User: Here is the target, a YcgL domain-containing protein from Gammaproteobacteria: MECVVYRSARKADTYLFVECAGGFSKVPAELLQHLGRLERVMDLDLAARPKLARTDSATVERHLVEDGYYLQLPPPVE

And here is the starting nanobody: QVQLVESGGGLVQAGGSLRLSCAASGYTSSINFMGWYRQAPGKERELVAGIFFNPEVLYYADSVKGRFTISRDNAKNTVYLQMNSLKPEDTAVYYCAARLRGNPAYNYWGQGTQVTVSS

The predicted pose of the binder on its target:
């Protein structure tokens, strides 16, 4: 599955993953308002990468299939 | 389907507080958002506060930030809206809403509860 990763300009260290084919069509409008401007940071082929920095590709793919997006929040503060 | 039952509305003086509750029942396992909308006479329905599930994200309209707090009891599929420092401008019918995964454009609605803030 190919997806696009966006970074929120408004929310630090926050990333939104969407499937390339669907774009933002399944992302709630209010969540997009919460995130503000989204900067495209990379394209990602989940089949080619089993592990990612904060999760694995299977977790991302499940969210993309079930919800239409995957929202990665910053890790908890120390 | 999903059924939503609201409670806690009423009449209160300006500066007062109310706590709204909304319990979801039926097909609740796929709910990924619950929230509160309000509609004043002659105005469009607006989202006041909401909770997006997993990961949890809280949303507040600018007009209520610092005065209203939304919270959720996961075990009961219930959300609460604590409304403090109420103003006459908060007078409206308040509606609970829920959305299912993969269908972010469709809300299930409660029947609404009236909140009236007198000066």
């Amino acid at each position: 599955m190919e997806c696009v990763v966006y970074r929120s300009a408004r929310k630090a260290d926050t990333y939104l993953f969407v499937e390339c084919a669907g774009g933002f069509s399944k992302v709630p409008a209010e969540l997009l308002q919460h995130l503000g401007r989204l900067e495209r940071v990379m394209d990602l082929d989940l089949a080619a990468r089993p592990k990612l920095a904060r999760t694995d590709s299977a977790t991302v793919e499940r969210h993309l299939v079930e919800d239409g997006y995957y929202l990665q929040l910053p890790p908890p503060v120390e | 389907q999903v059924q939503l039952v609201e409670s806690g509305g009423g009449l209160v003086q300006a500066g007062g507080s109310l706590r709204l509750s909304c319990a979801a029942s039926g097909y609740t396992s796929s709910i990924n958002f619950m929230g509160w909308y309000r509609q004043a006479p002659g105005k469009e329905r607006e989202l006041v506060a909401g909770i997006f599930f997993n990961p949890e994200v809280l949303y507040y309209a600018d007009s209520v930030k610092g005065r209203f707090t939304i919270s959720r009891d996961n075990a009961k599929n219930t959300v609460y809206l604590q409304m403090n420092s109420l103003k006459p401008e908060d007078t409206a019918v308040y509606y609970c809403a829920a959305r299912l995964r993969g269908n972010p454009a469709y809300n299930y609605w409660g029947q609404g509860t009236q909140v009236t803030v007198s000066s």

Where do they meet?

Reply: The site spans the target's helical Glu30, Leu31, His34 and Leu64 to Asp67, loop residues including Lys26 to Pro28, Tyr69 and Leu73, and Leu71 on a strand. The nanobody reaches it through CDR2, CDR3 and framework residues Tyr37 and Leu47. Numbering runs sequentially along each chain, not by an antibody scheme, and all mutations are in the nanobody. Every complex here is a model, and every binding outcome is a prediction rather than a measurement.

User: What does Phe52Ile + Leu58Thr do?

Reply: In CDR2, Phe52 rests against the target's Pro28, Glu30 and Leu31, while Leu58 grazes its His34. The mutant is predicted to bind more weakly than the starting design. It has no reliable pose, so its contacts are unknown and neither mutation can be singled out.

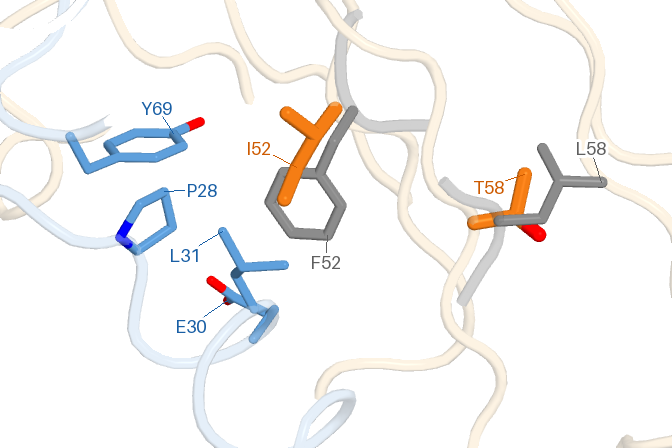
Phe52Ile + Leu58Thr near target Pro28, Glu30 and Leu31, with old side chains gray, new ones orange and target residues blue. Here and below, any dashes link polar atoms that lie close in one sampled model; the text goes by what most predictions agree on, which may be fewer bonds.

User: How about Pro55Arg + Arg101Lys?

Reply: Pro55 in CDR2 lies against the target's Leu71 and Leu73, and Arg101 in CDR3 forms salt bridges with its Glu66 and Asp67. This pair underperforms in silico, with no dependable pose. A charge beside leucines may be unwelcome, or lysine may bridge the acids less well.

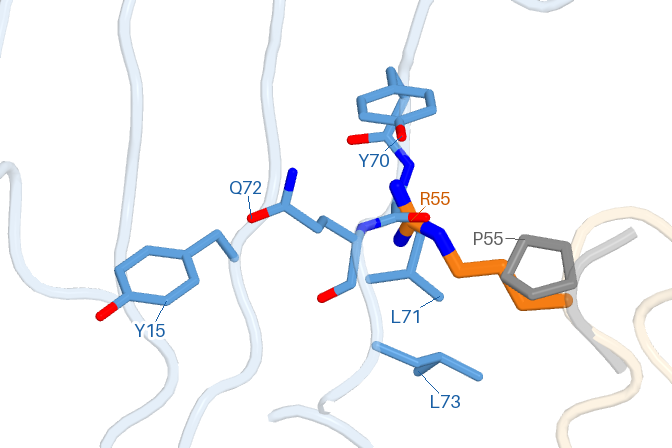
Pro55Arg, overlaid on the earlier pose, near target Leu71, Gln72 and Leu73.

User: And Arg99Tyr?

Reply: Arg99 in CDR3 makes a salt bridge to the target's Glu30. Tyrosine is expected to reduce affinity. The complex is uncertain, but losing the positive partner of Glu30 is a likely cause.

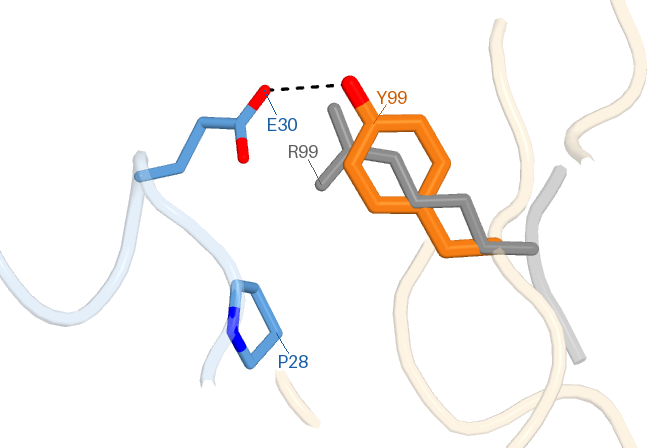
Arg99Tyr beside target Pro28 and Glu30.

User: What about Pro55Phe?

Reply: This replaces the proline touching the target's Leu71 and Leu73, and it is predicted to be deleterious. No convincing pose emerges. Hydrophobicity alone seems insufficient here: proline's compact size or its restraint on the backbone may matter.

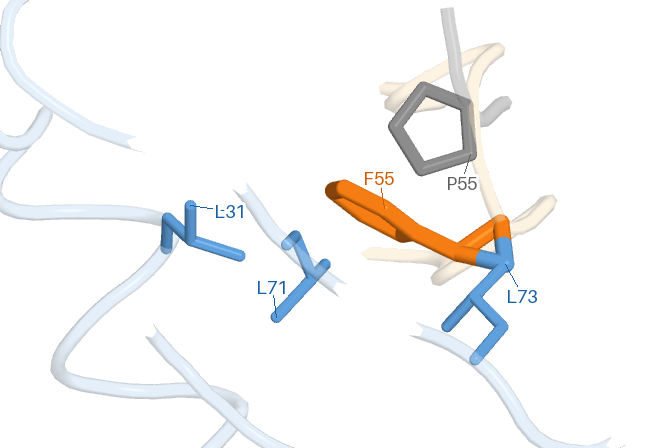
Pro55Phe among target Leu31, Leu71 and Leu73.

User: How does Leu58Ala + Gly102Tyr fare?

Reply: Leu58 brushes the target's His34, and Gly102 in CDR3 has only faint contact with its Lys26, Glu66 and Asp67. The mutant is predicted to bind more weakly, and its placement is unresolved. Such light starting contacts do not explain the loss.

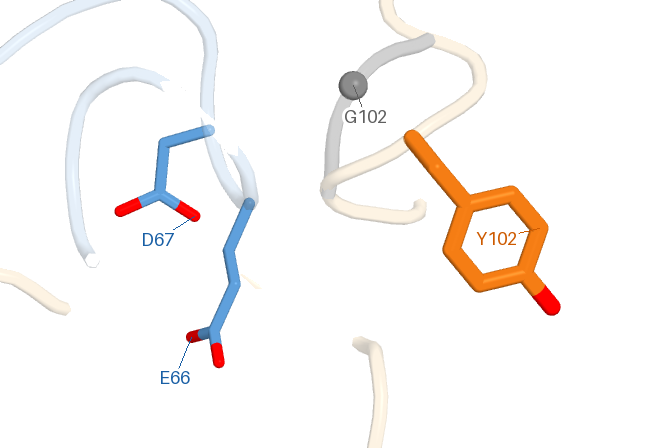
Gly102Tyr, overlaid on the earlier pose, near target Glu66 and Asp67.

User: What happens with Arg101Tyr + Gly102Ser?

Reply: Arg101 pairs with the target's Glu66 and Asp67, which Gly102 only skims. Together the mutations are expected to reduce affinity. There is no trustworthy pose, though removing a positive charge from this acidic patch is a plausible cost.

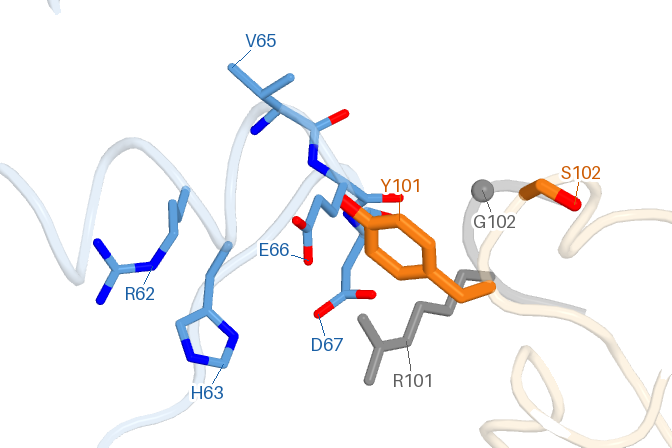
Arg101Tyr + Gly102Ser, overlaid on the earlier pose, near target Val65, Glu66 and Asp67.

User: And Phe52Val + Val57Thr + Leu58Ile?

Reply: Phe52 covers the target's Pro28, Glu30 and Leu31, Val57 meets its Leu31 and His34, and Leu58 grazes His34. The mutant underperforms in silico and settles into no clear pose. Threonine adds polarity to a largely nonpolar contact, but any of these changes could contribute.

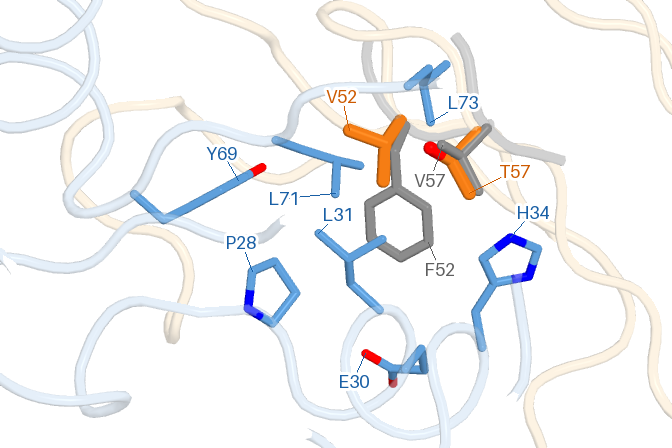
Phe52Val and Val57Thr, overlaid on the earlier pose, near target Pro28, Leu31 and His34.

User: What does Arg101Gln do?

Reply: It changes only the arginine bridging to the target's Glu66 and Asp67, and it is predicted to be deleterious. The pose is unreliable. Glutamine can hydrogen-bond but has no charge. Since the lysine-bearing mutant also falls behind, arginine's reach and broad guanidinium group may count too, though that mutant has another change.

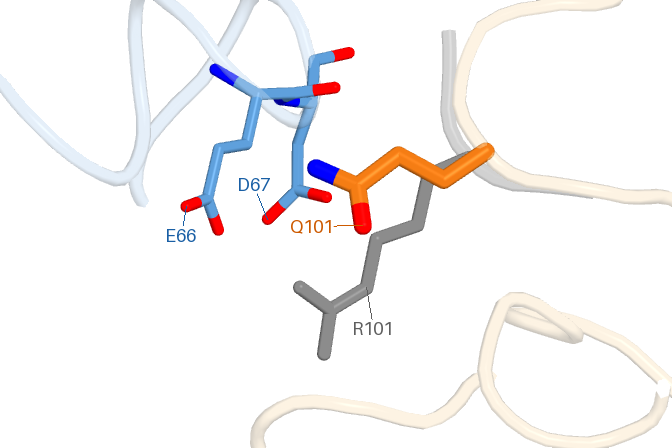
Arg101Gln, overlaid on the earlier pose, beside target Glu66 and Asp67.

User: What about Phe52Val alone?

Reply: This replaces the ring lying on the target's Pro28, Glu30 and Leu31. It is predicted to be neutral, so the starting design remains the running best. Val52 keeps only the Pro28 contact, and the nanobody's Tyr37 loses its hydrogen bond to target Glu30. Meanwhile, nanobody Phe33 settles against Glu30 and Asn54 gains a backbone hydrogen bond with target Tyr69, perhaps compensating. This suggests that the earlier triple mutant's loss involves position 57 or 58.

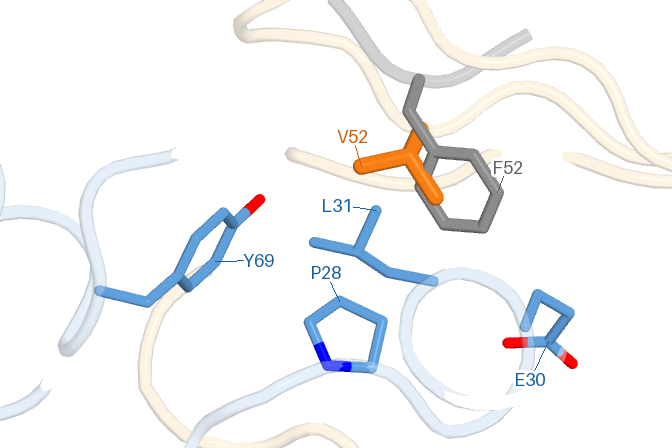
Phe52Val near target Pro28, Glu30, Leu31 and Tyr69.

User: How about Asn32Ser + Pro55Ser + Pro104Tyr?

Reply: Asn32 in CDR1 lightly touches the target's Asp67 and Tyr69, Pro55 meets its Leu71 and Leu73, and Pro104 in CDR3 lies along its Lys26, Val27 and Pro28. Predicted binding is weaker, with no well-defined pose. Replacing both prolines could loosen the loops, although the individual effects are unknown.

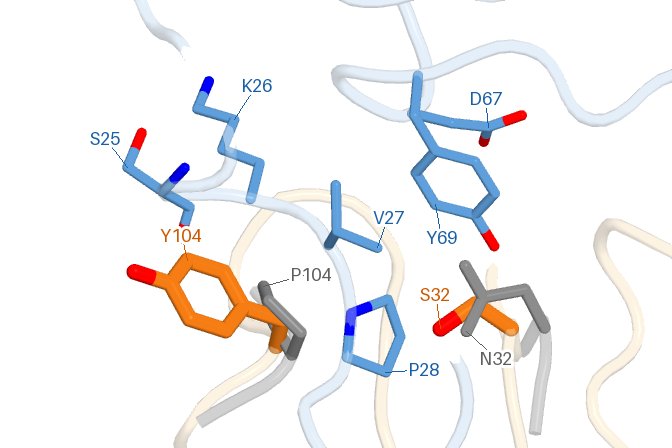
Pro104Tyr and Asn32Ser, overlaid on the earlier pose, near target Lys26, Pro28, Asp67 and Tyr69.

User: And Leu58Asp + Gly102Trp?

Reply: Both original residues are marginal, Leu58 at the target's His34 and Gly102 by its Lys26, Glu66 and Asp67. The pair is expected to reduce affinity and yields no credible pose. A bulky ring may suit that charged patch poorly, but every mutant altering Leu58 so far also underperforms.

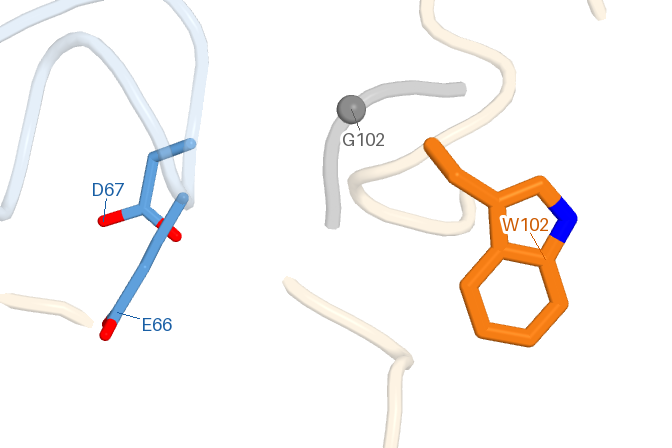
Gly102Trp beside target Glu66 and Asp67.

User: What does Phe33Tyr + Arg99Lys + Gly102Arg do?

Reply: Phe33 in CDR1 has no steady target contact, Arg99 bridges to the target's Glu30, and Gly102 skims its Lys26, Glu66 and Asp67. This mutant outperforms the starting design in silico and becomes the running best.

Tyr33 now leans on the target's Glu30, and Lys99 keeps the salt bridge while also touching Pro28. Arg102 lies against the target's Lys26, Glu66, Asp67 and Gly68 and hydrogen-bonds to the backbone of Leu64 and Val65. Nanobody Tyr59 also gains contact with target His34. Arginine's long hydrogen-bond donor plausibly suits the carbonyls at this helix end, despite the like charge of Lys26 nearby, but no mutation is isolated.

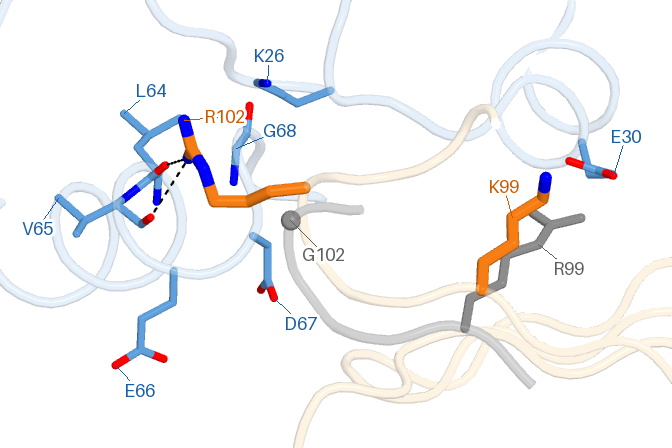
Gly102Arg and Arg99Lys with target Lys26, Glu30 and Leu64 through Gly68.

User: On that background, what about Tyr59Thr + Pro104Tyr?

Reply: Tyr59 in CDR2 hydrogen-bonds to the target's Gln33 and rests on His34, while Pro104 lines its Lys26 to Pro28. The pair is expected to enhance affinity and is carried forward as the running best.

Thr59 both touches and hydrogen-bonds to target His34. Tyr104 keeps proline's contacts, reaches the target's Asp67 and Tyr69, and hydrogen-bonds to the Asp67 backbone. Nanobody Asn32 gains a hydrogen bond to target Tyr69, while Lys99 loses its Pro28 contact and Arg101 its Glu66 salt bridge. Either mutation could account for the gain.

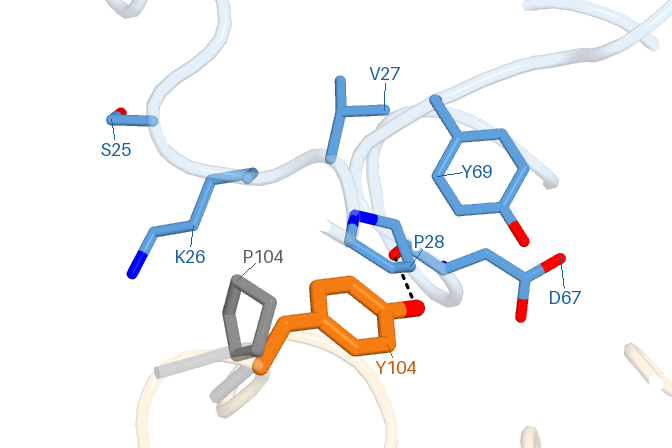
Pro104Tyr near target Lys26, Val27, Pro28, Asp67 and Tyr69.

User: And Tyr104Pro?

Reply: This reverts the tyrosine spanning the target's Lys26 to Pro28, Asp67 and Tyr69. The mutant is predicted to bind more tightly and becomes the running best.

Pro104 touches just Lys26 to Pro28, and the nanobody's Asn32 loses its hydrogen bond. However, Lys99 regains target Pro28 and Arg101 regains its salt bridge to Glu66. Proline may hold CDR3 in a more suitable shape, outweighing tyrosine's extra contacts. The reversion also isolates Tyr59Thr as predicted to be beneficial, perhaps because its short side chain places a hydroxyl right at target His34.

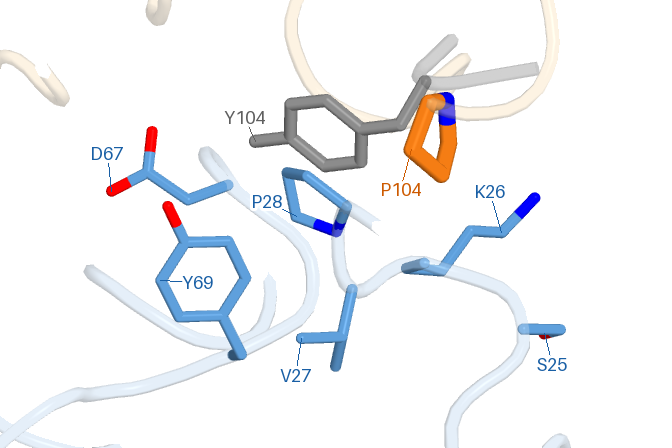
Tyr104Pro near target Lys26, Val27, Pro28, Asp67 and Tyr69.

User: How does Lys99Ile + Arg102Gln fare?

Reply: Lys99 touches the target's Pro28 and pairs with Glu30, and Arg102 bonds to the backbone of its Leu64 and Val65 beside Glu66 and Asp67. The mutant is predicted to bind far more weakly than the running best, with no reliable pose. Both mutations remove positive charge facing acidic residues, a likely reason for the large drop.

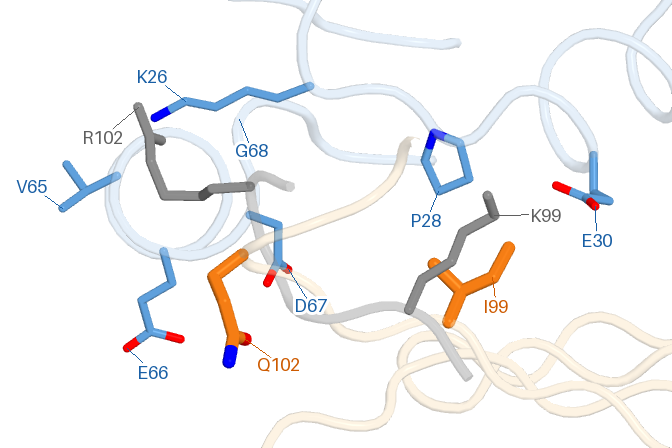
Arg102Gln and Lys99Ile near target Lys26, Glu30, Glu66 and Asp67.

User: What about Phe52Ile + Val57Thr + Thr59Tyr?

Reply: Phe52 sits on the target's Pro28, Glu30 and Leu31, Val57 now meets its His34 and Leu73, and Thr59 hydrogen-bonds to His34. The combination is expected to reduce affinity sharply, and its pose is uncertain. It undoes the favorable threonine at 59 and repeats mutations from earlier underperforming mutants, so the cost may be shared.

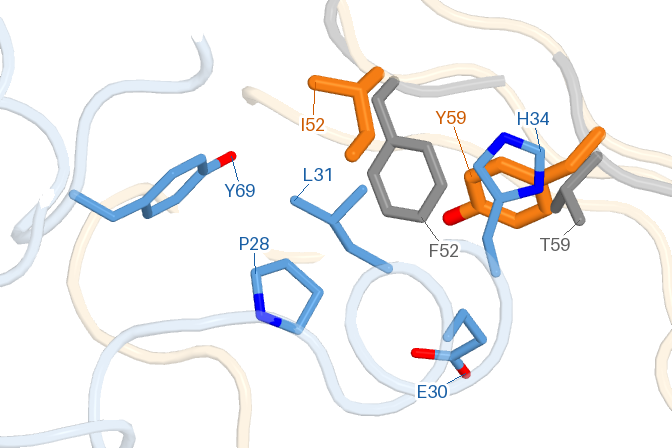
Phe52Ile and Thr59Tyr near target Pro28, Glu30, Leu31 and His34.

User: Which design comes out best overall?

Reply: The one carrying Phe33Tyr + Tyr59Thr + Arg99Lys + Gly102Arg. It is predicted to bind far more tightly than the start, although its modeled interface is only moderately confident.

Its sequence is: QVQLVESGGGLVQAGGSLRLSCAASGYTSSINYMGWYRQAPGKERELVAGIFFNPEVLTYADSVKGRFTISRDNAKNTVYLQMNSLKPEDTAVYYCAAKLRRNPAYNYWGQGTQVTVSS

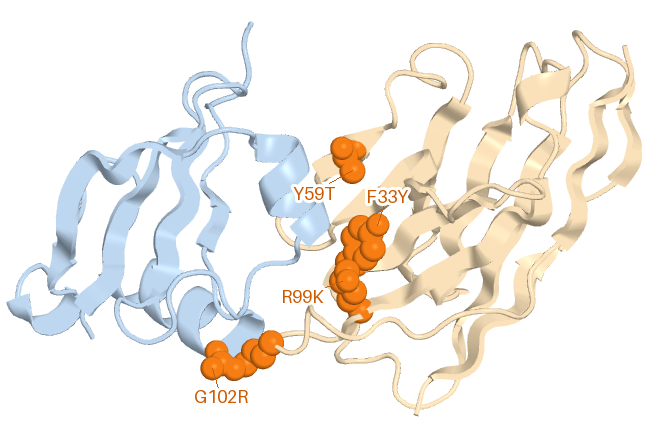
The whole final complex, with the target pale blue, the nanobody pale orange and side chains that differ from the start as orange spheres.

User: So what does this target want from a binder?

Reply: The predictions favor positive side chains in CDR3: lysine or arginine at 99 for the target's Glu30, arginine at 101 for its Glu66 and Asp67, and arginine at 102 reaching its Leu64 and Val65 backbone. The nanobody's Tyr33, Tyr37 and Leu47 further surround Glu30.

They also favor compact nonpolar contacts, with Pro55 on the target's leucines, Val57 by its His34 and Leu73, and Pro104 along its Lys26 to Pro28. A small hydroxyl side chain at 59 suits target His34. Position 52 keeps phenylalanine, though valine is tolerated in the starting design.

The predictions argue against neutralizing the CDR3 charges, replacing Pro55, or enlarging Pro104 to tyrosine just to add contacts. Isoleucine at 52, threonine at 57, changes at 58 and aromatics at 102 also warrant caution, though they appear only in combinations.